# A minibinder against an ImmA/IrrE family metallo-endopeptidase

The surface covered by the binder centered on an exposed strand of the target, an ImmA/IrrE family metallo-endopeptidase. Neighboring strands and loops offered a largely nonpolar patch, while nearby helices presented histidines and acidic side chains. The binder was a 63-residue miniprotein with two helices and two strands.

Target sequence: MYHPWRRFRGLARWTLTQTTLPGDLAGLTIWPAGVVALDCRLSQVERRCTICHELVHIERGPVPDDDRLAAREESTVEREVARRLIELQPLGEALAWSRHISEAADALWVTEDVLRVRLEHLQPSERIYLSDRLAFREQCEEIT

Starting binder sequence: MTKEEREIVAFVYRYISELARQGIKSEDERRELQRQVLRGELLFPVYFKSGRTLEFGQKNRNQ

The two are predicted to dock like this:
Amino acid sequence: MYHPWRRFRGLARWTLTQTTLPGDLAGLTIWPAGVVALDCRLSQVERRCTICHELVHIERGPVPDDDRLAAREESTVEREVARRLIELQPLGEALAWSRHISEAADALWVTEDVLRVRLEHLQPSERIYLSDRLAFREQCEEIT
Amino acid sequence: MTKEEREIVAFVYRYISELARQGIKSEDERRELQRQVLRGELLFPVYFKSGRTLEFGQKNRNQ
């Protein structure tokens, strides 16, 4: 399983901390300090997704001031997060054995939003792999 | 600023003091970071559990 906090430890100039954040904040990033603070009340799944999201932002640099460029940057970050947290083989396993997207997301240890982004941006080779994996499951479940 | 925004800024100000107490930041760094908070210059984006985000510092530098 991908552990984004281990990658974070390799960033010599960045510190990941936890504290009780005000209101409904999940996280904040203090760029001049090189500090990311996560809300200590996040679930393990929320924390994993949030850490990865911040890591990708840090690697890509500050978001542009222009609203359209900022929206595109956030979308690019979200796609990269989904690809890092959800590898192709585990995705196929989760889809083969789950009845609902919520069950697949739980099995992959991601939020449903992250899983949705992954599924919406599959490469052609990944679509073929998943189709083959799901057809194999159907064969195994039939008695004839 | 909205009440929500004022509360977040106040939290970050106090949190910078806590980083210094923990040894994560030096006293010189604490002083400079808190100066930037008070001047509205500190770049610290926040995001909510809902997925909503707010950006502080960068946008306010022009006016």

All structures and changes in binding described here came from computation, not experiment. Each step was made on the best design so far, called the baseline, and compared with it. Mutations always refer to the binder and were carried forward only where stated.

Step 1. Q36V replaced a glutamine in the second helix that only grazed target P32. The modelled interface deteriorated sharply. Valine made no lasting contact, and binder L43 lost its backbone hydrogen bond to target W31. The glutamine's slight contact hardly explained this, though valine's poor fit to helices may have contributed.

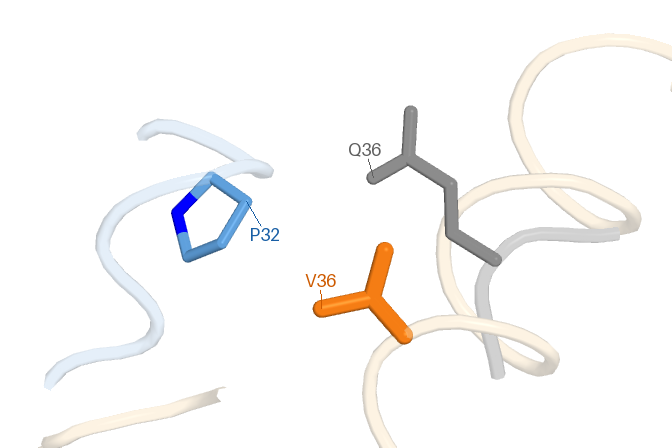
Q36V near target P32, with the old side chain in gray, the new one in orange and the target in blue. Here and below, any dashes link polar atoms that lie close in one sampled model; only those that persist from model to model count as bonds in the text.

Step 2. F48M and K49H altered the end of the first strand and the following loop. Binder F48 had rested on target D24 and L25, while K49 bonded to the backbone of target D24 and formed a salt bridge with target D39. The pair was predicted to weaken binding greatly. Methionine kept only target L25, histidine turned to target A26, G27, T50 and H53, and the binder shifted. Lost packing or lost charge pairing could have been responsible.

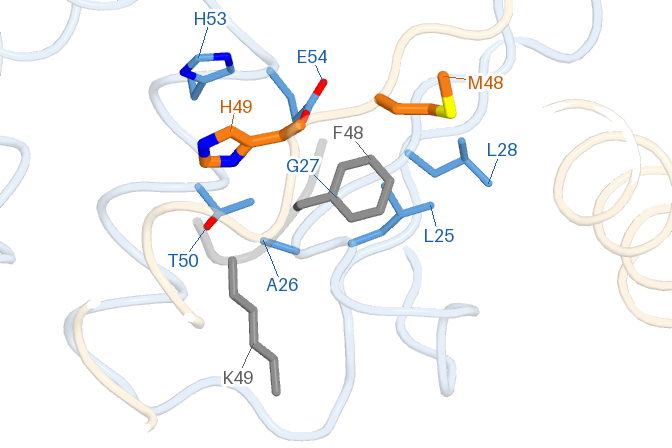
F48M and K49H with target L25, A26, G27, L28, T50, H53 and E54, the old binder overlaid on the new pose.

Step 3. F11N put asparagine in place of a first-helix phenylalanine that lay against target L21, P22 and L28. Predicted binding became far weaker. The binder could no longer be placed reliably, probably because a small polar side chain could not cover this hydrophobic patch.

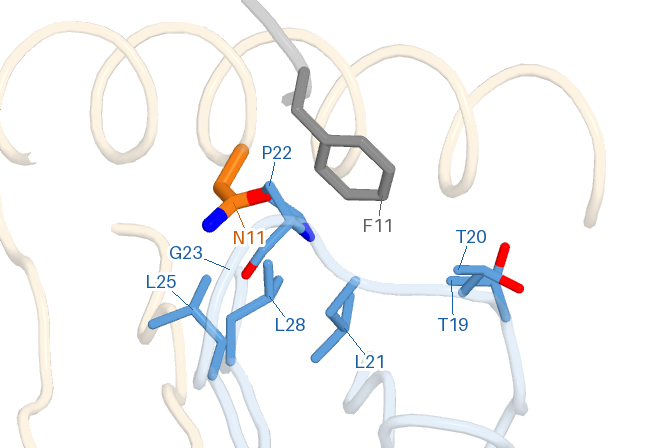
F11N overlaid on the earlier pose, near target L21, P22, L25 and L28.

Step 4. P45V changed a first-strand proline that touched target T29 and W31 and shared a backbone hydrogen bond with the former. The modelled interface was about as good as before. Valine kept the bond without the packing, suggesting that the proline ring was dispensable.

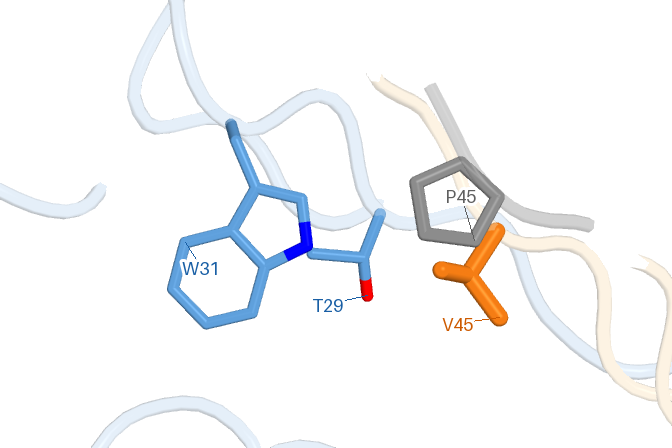
P45V beside target T29 and W31.

Step 5. V12T and Q58F changed a first-helix valine at the fringe of target L28 and I30, and a loop glutamine resting on target D65. Together they made the modelled interface much worse. Threonine met target I30, phenylalanine scarcely reached target D65, and binder L43 came away from target W31. Either a hydroxyl among nonpolar groups or the lost loop contact might have been costly.

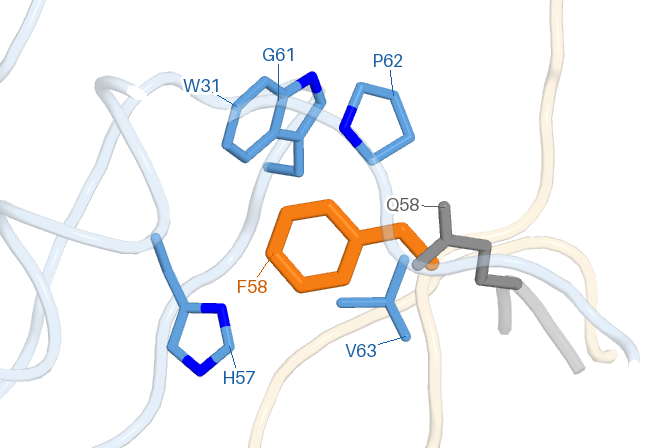
Q58F with target W31, H57, G61, P62 and V63, the old binder overlaid on the new pose.

Step 6. F11V and F44Y replaced two phenylalanines, the first against target L21, P22 and L28, the second, in the first strand, against target I30. Binding was predicted to weaken severely, and no reliable placement emerged. The resemblance to step 3 pointed toward loss of the F11 ring, although the two mutations were not separated.

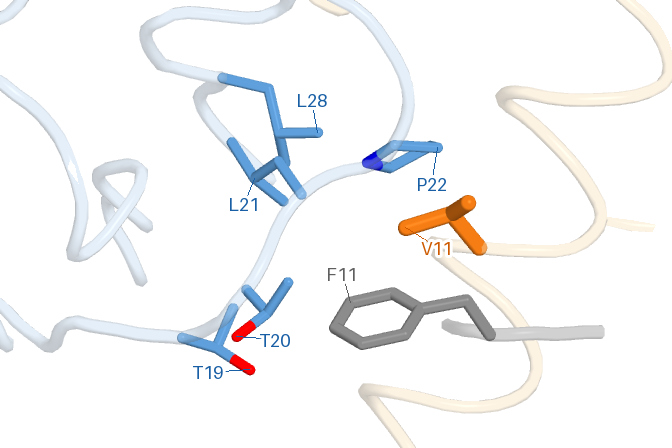
F11V near target T19, T20, L21, P22 and L28.

Step 7. L43E changed a loop leucine that lay on target W31 and bonded to its backbone, while E55Y changed a second-strand glutamate that brushed target V63. Predicted binding stayed about level. Binder E43 retained both contacts, and Y55 settled against target V63 and hydrogen-bonded to target E74. Either both mutations mattered little or their effects cancelled.

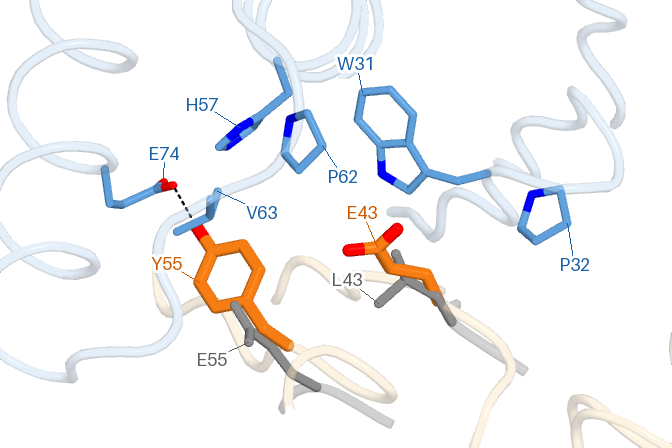
L43E and E55Y with target W31, P32, H57, P62, V63 and E74.

Step 8. F44N exchanged the ring lying against target I30 for a small amide. The modelled interface deteriorated badly. Asparagine made a backbone hydrogen bond with target W31, but binder L43 lost both its bond and its packing there. A polar residue with little preference for strands may have disturbed the local pairing.

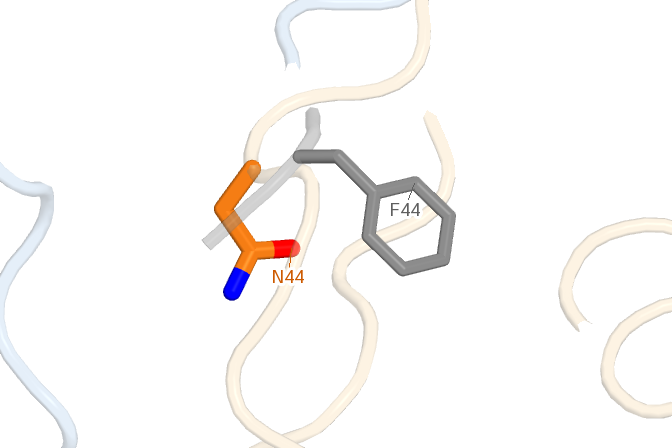
F44N, with the old binder overlaid on the new pose and no target residue near enough to draw.

Step 9. L33H replaced a second-helix leucine that covered target P32 and A33. A large loss of predicted binding followed. Histidine touched only the proline, and its flat, polar ring was presumably a poor match for these nonpolar residues.

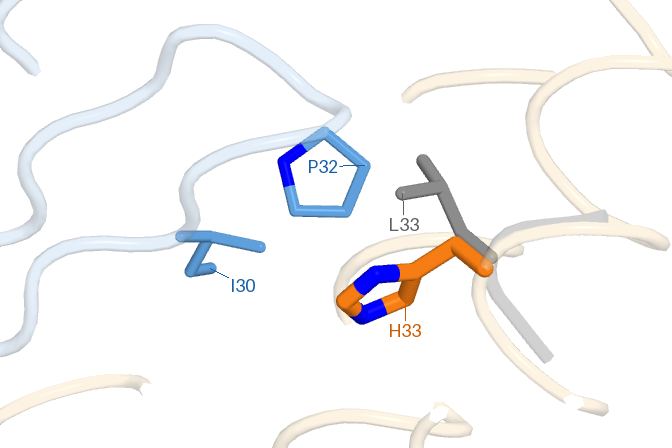
L33H near target I30 and P32, the old binder overlaid on the new pose.

Step 10. L43M substituted methionine for the leucine on target W31. The modelled interface neither improved nor deteriorated appreciably. Methionine preserved the packing and backbone bond and also reached target P62, so it appeared to be an equivalent nonpolar partner.

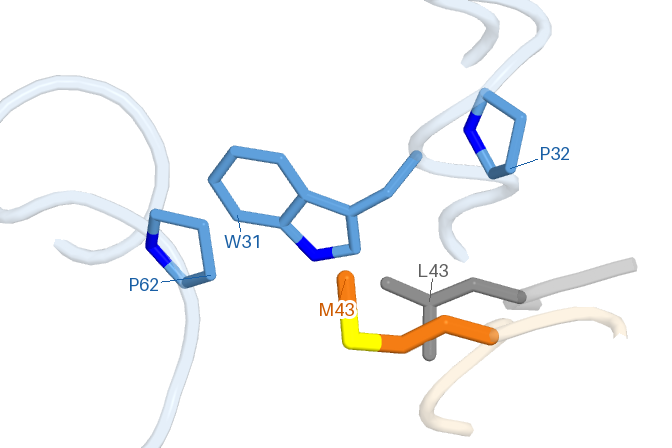
L43M beside target W31, P32 and P62.

Step 11. E55Y, this time alone, replaced the glutamate that brushed target V63. The modelled interface improved, and the variant became the baseline. Tyrosine again lay against target V63 and bonded to target E74, probably suiting this acidic neighborhood better than a carboxylate did. The comparison with step 7 implied that L43E had offset the benefit.

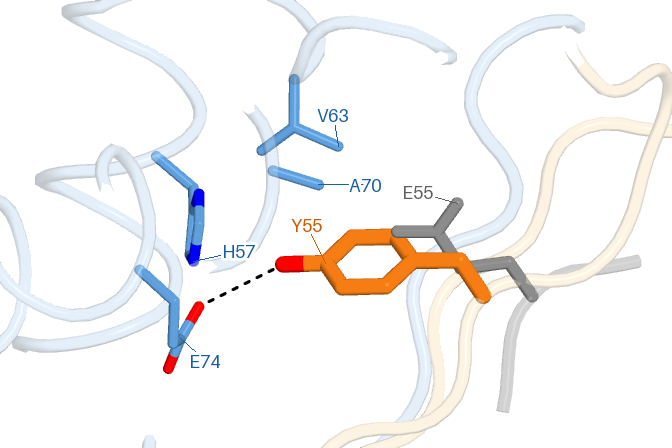
E55Y with target H57, V63, A70 and E74.

Step 12. Y47R and Q58Y came together. In the first strand, binder Y47 had paired with the backbone of target A26 and G27 and touched target H53, E54 and H57, while Q58 now only skimmed target D65. The mutations were predicted to strengthen binding, and both entered the baseline. Arginine kept the pairing, hydrogen-bonded to target H53 and formed a salt bridge with target E74. Tyrosine lay along target V63, P64 and D65 and bonded to the valine's backbone. Either set of contacts could have supplied the gain.

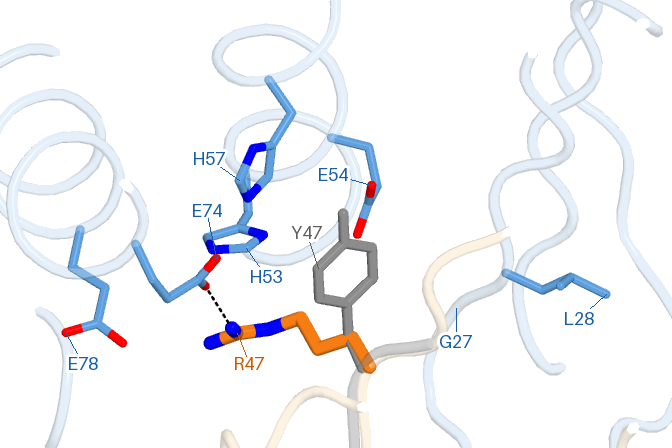
Y47R among target G27, L28, H53, E54, H57, E74 and E78.

Step 13. L43E and R47E replaced the leucine on target W31 and P62 and the arginine engaging target H53 and E74. Predicted binding fell steeply. Binder E43 kept its backbone bond but lost its packing, while E47 lost the salt bridge and sat close to target E54. Charge repulsion plausibly added to the cost of removing leucine.

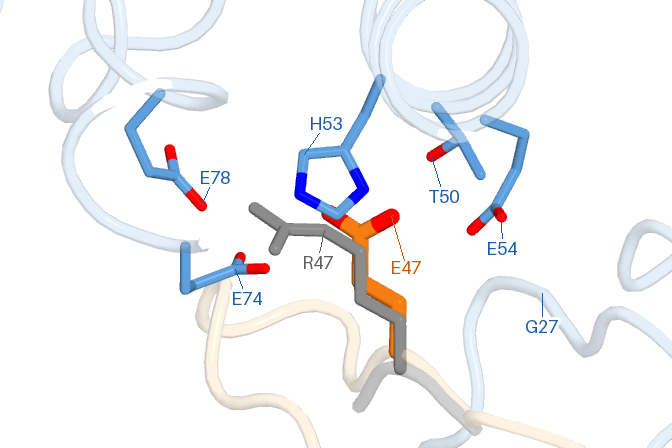
R47E among target G27, T50, H53, E54, E74 and E78.

Step 14. I24L changed a loop isoleucine in marginal contact with target T15, T17 and V35. It made no real difference to predicted binding. Leucine found no consistent partner, as might be expected at the rim of an interface.

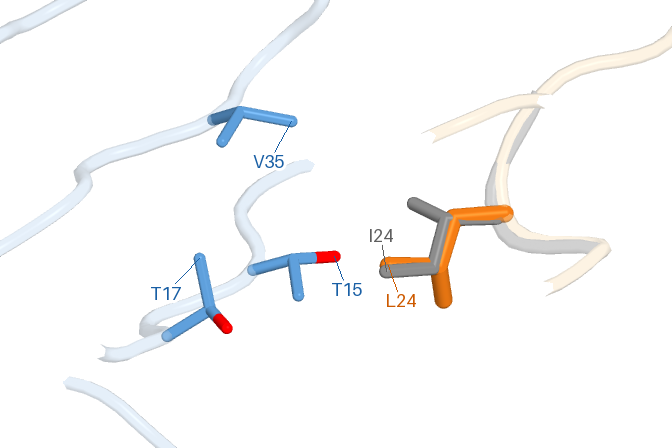
I24L near target T15, T17 and V35.

Step 15. P45Q replaced the proline against target T29 and W31. The modelled interface improved, and the mutation joined the baseline. Glutamine kept the backbone bond and packing at target T29 and added hydrogen bonds to target W31 and E54. Since valine had brought no gain, the long polar side chain was a likelier cause than removal of proline.

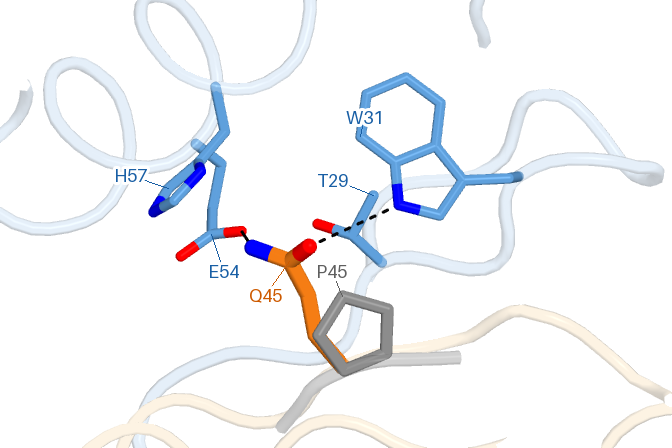
P45Q with target T29, W31, E54 and H57.

Step 16. G51R added a side chain to a second-strand glycine that hardly reached target E78. Predicted binding was essentially unchanged. Arginine formed salt bridges with target E78 and D113, but the cost of ordering and desolvating it may have balanced their value.

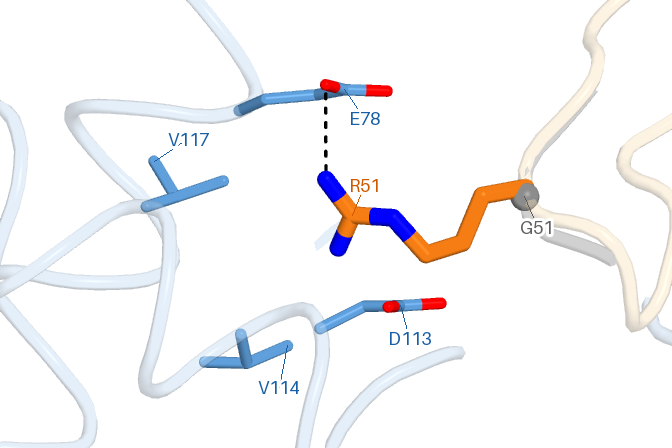
G51R with target E78, D113, V114 and V117.

Step 17. R47V removed an arginine that bonded to target H53 and by now formed salt bridges with target E74 and E78. The modelled interface held about level, so the baseline kept arginine. Valine preserved the backbone pairing and nestled against target A26, G27 and H53. Its packing and preference for strands may have compensated for the lost charge.

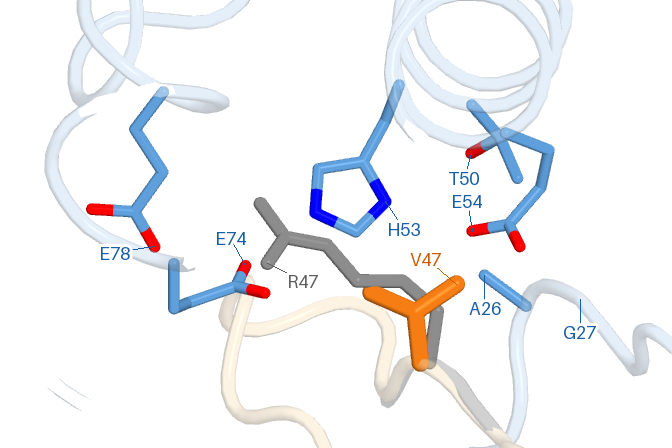
R47V among target A26, G27, T50, H53, E54, E74 and E78.

Step 18. F44A cut back the phenylalanine that now touched target L28 and I30. Little changed in predicted binding. Alanine made only glancing contacts, but binder F11 and V46 closed onto target L28, perhaps filling in. This suggested that asparagine itself, more than loss of the ring, had caused the damage in step 8, although the baselines differed.

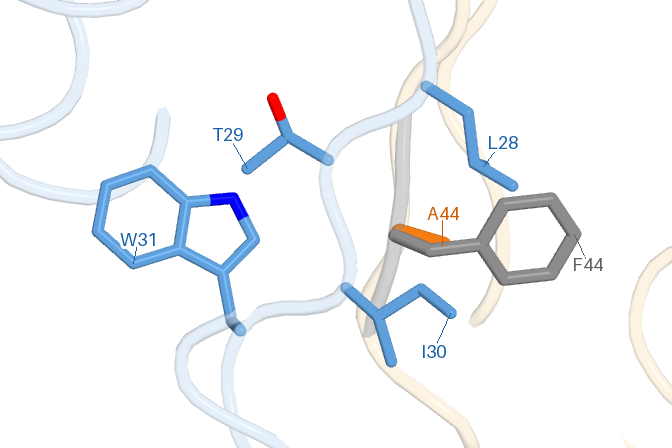
F44A beside target L28, T29, I30 and W31.

Step 19. S50N changed a loop serine at the edge of target D113. The modelled interface remained much the same. Asparagine's contact was equally faint, so the position probably contributed little.

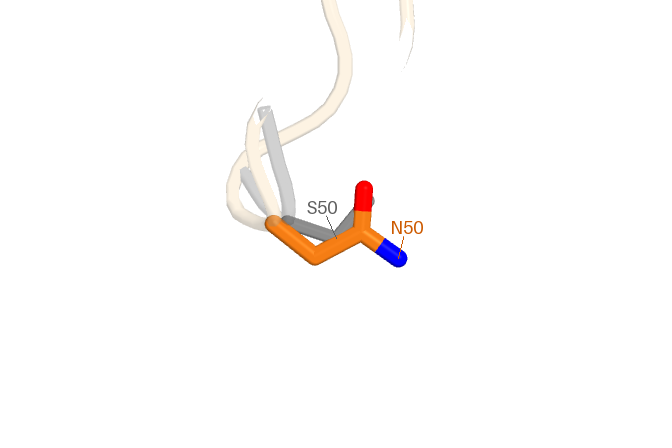
S50N, with no target residue near enough to draw.

The best design overall was the baseline set in step 15, carrying P45Q, Y47R, E55Y and Q58Y. Its interface was modelled with confidence, and it was predicted to bind far better than the starting design.

Final binder sequence: MTKEEREIVAFVYRYISELARQGIKSEDERRELQRQVLRGELLFQVRFKSGRTLYFGYKNRNQ

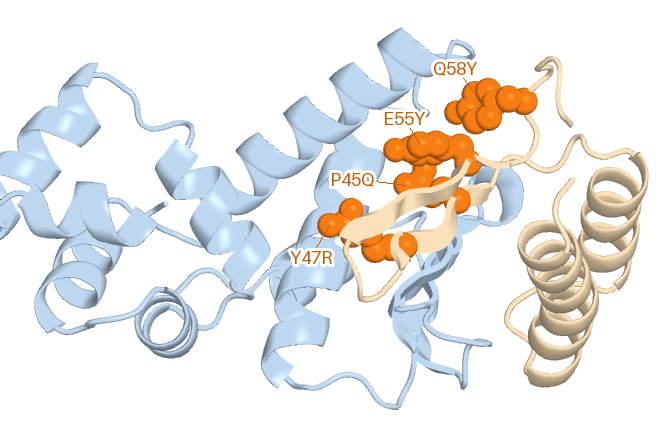
The final complex, with the target in pale blue, the binder in pale orange and the mutated side chains as orange spheres.

The predictions favored a binder whose backbone, at positions 43, 45, 47 and 49, paired with the target segment from D24 to W31, flanked by nonpolar side chains. Those included an aromatic ring at binder position 11 over target L21 and P22, leucine at 33 against target P32 and A33, and leucine or methionine at 43 on target W31. Binder Q36 was best retained, as were F48 and K49, which were tested only together.

Toward the target's helices and the loop around its V63, the predictions favored side chains that both packed and hydrogen-bonded: glutamine at binder position 45, tyrosine at 55, and arginine at 47 together with tyrosine at 58. Valine served about as well at 47, as did alanine at 44, and extra salt bridges from 51 brought no clear gain. The main things to avoid were polar replacements at binder positions 11, 33 and 44, and glutamate at 43, especially alongside another at 47 facing the target's acidic residues.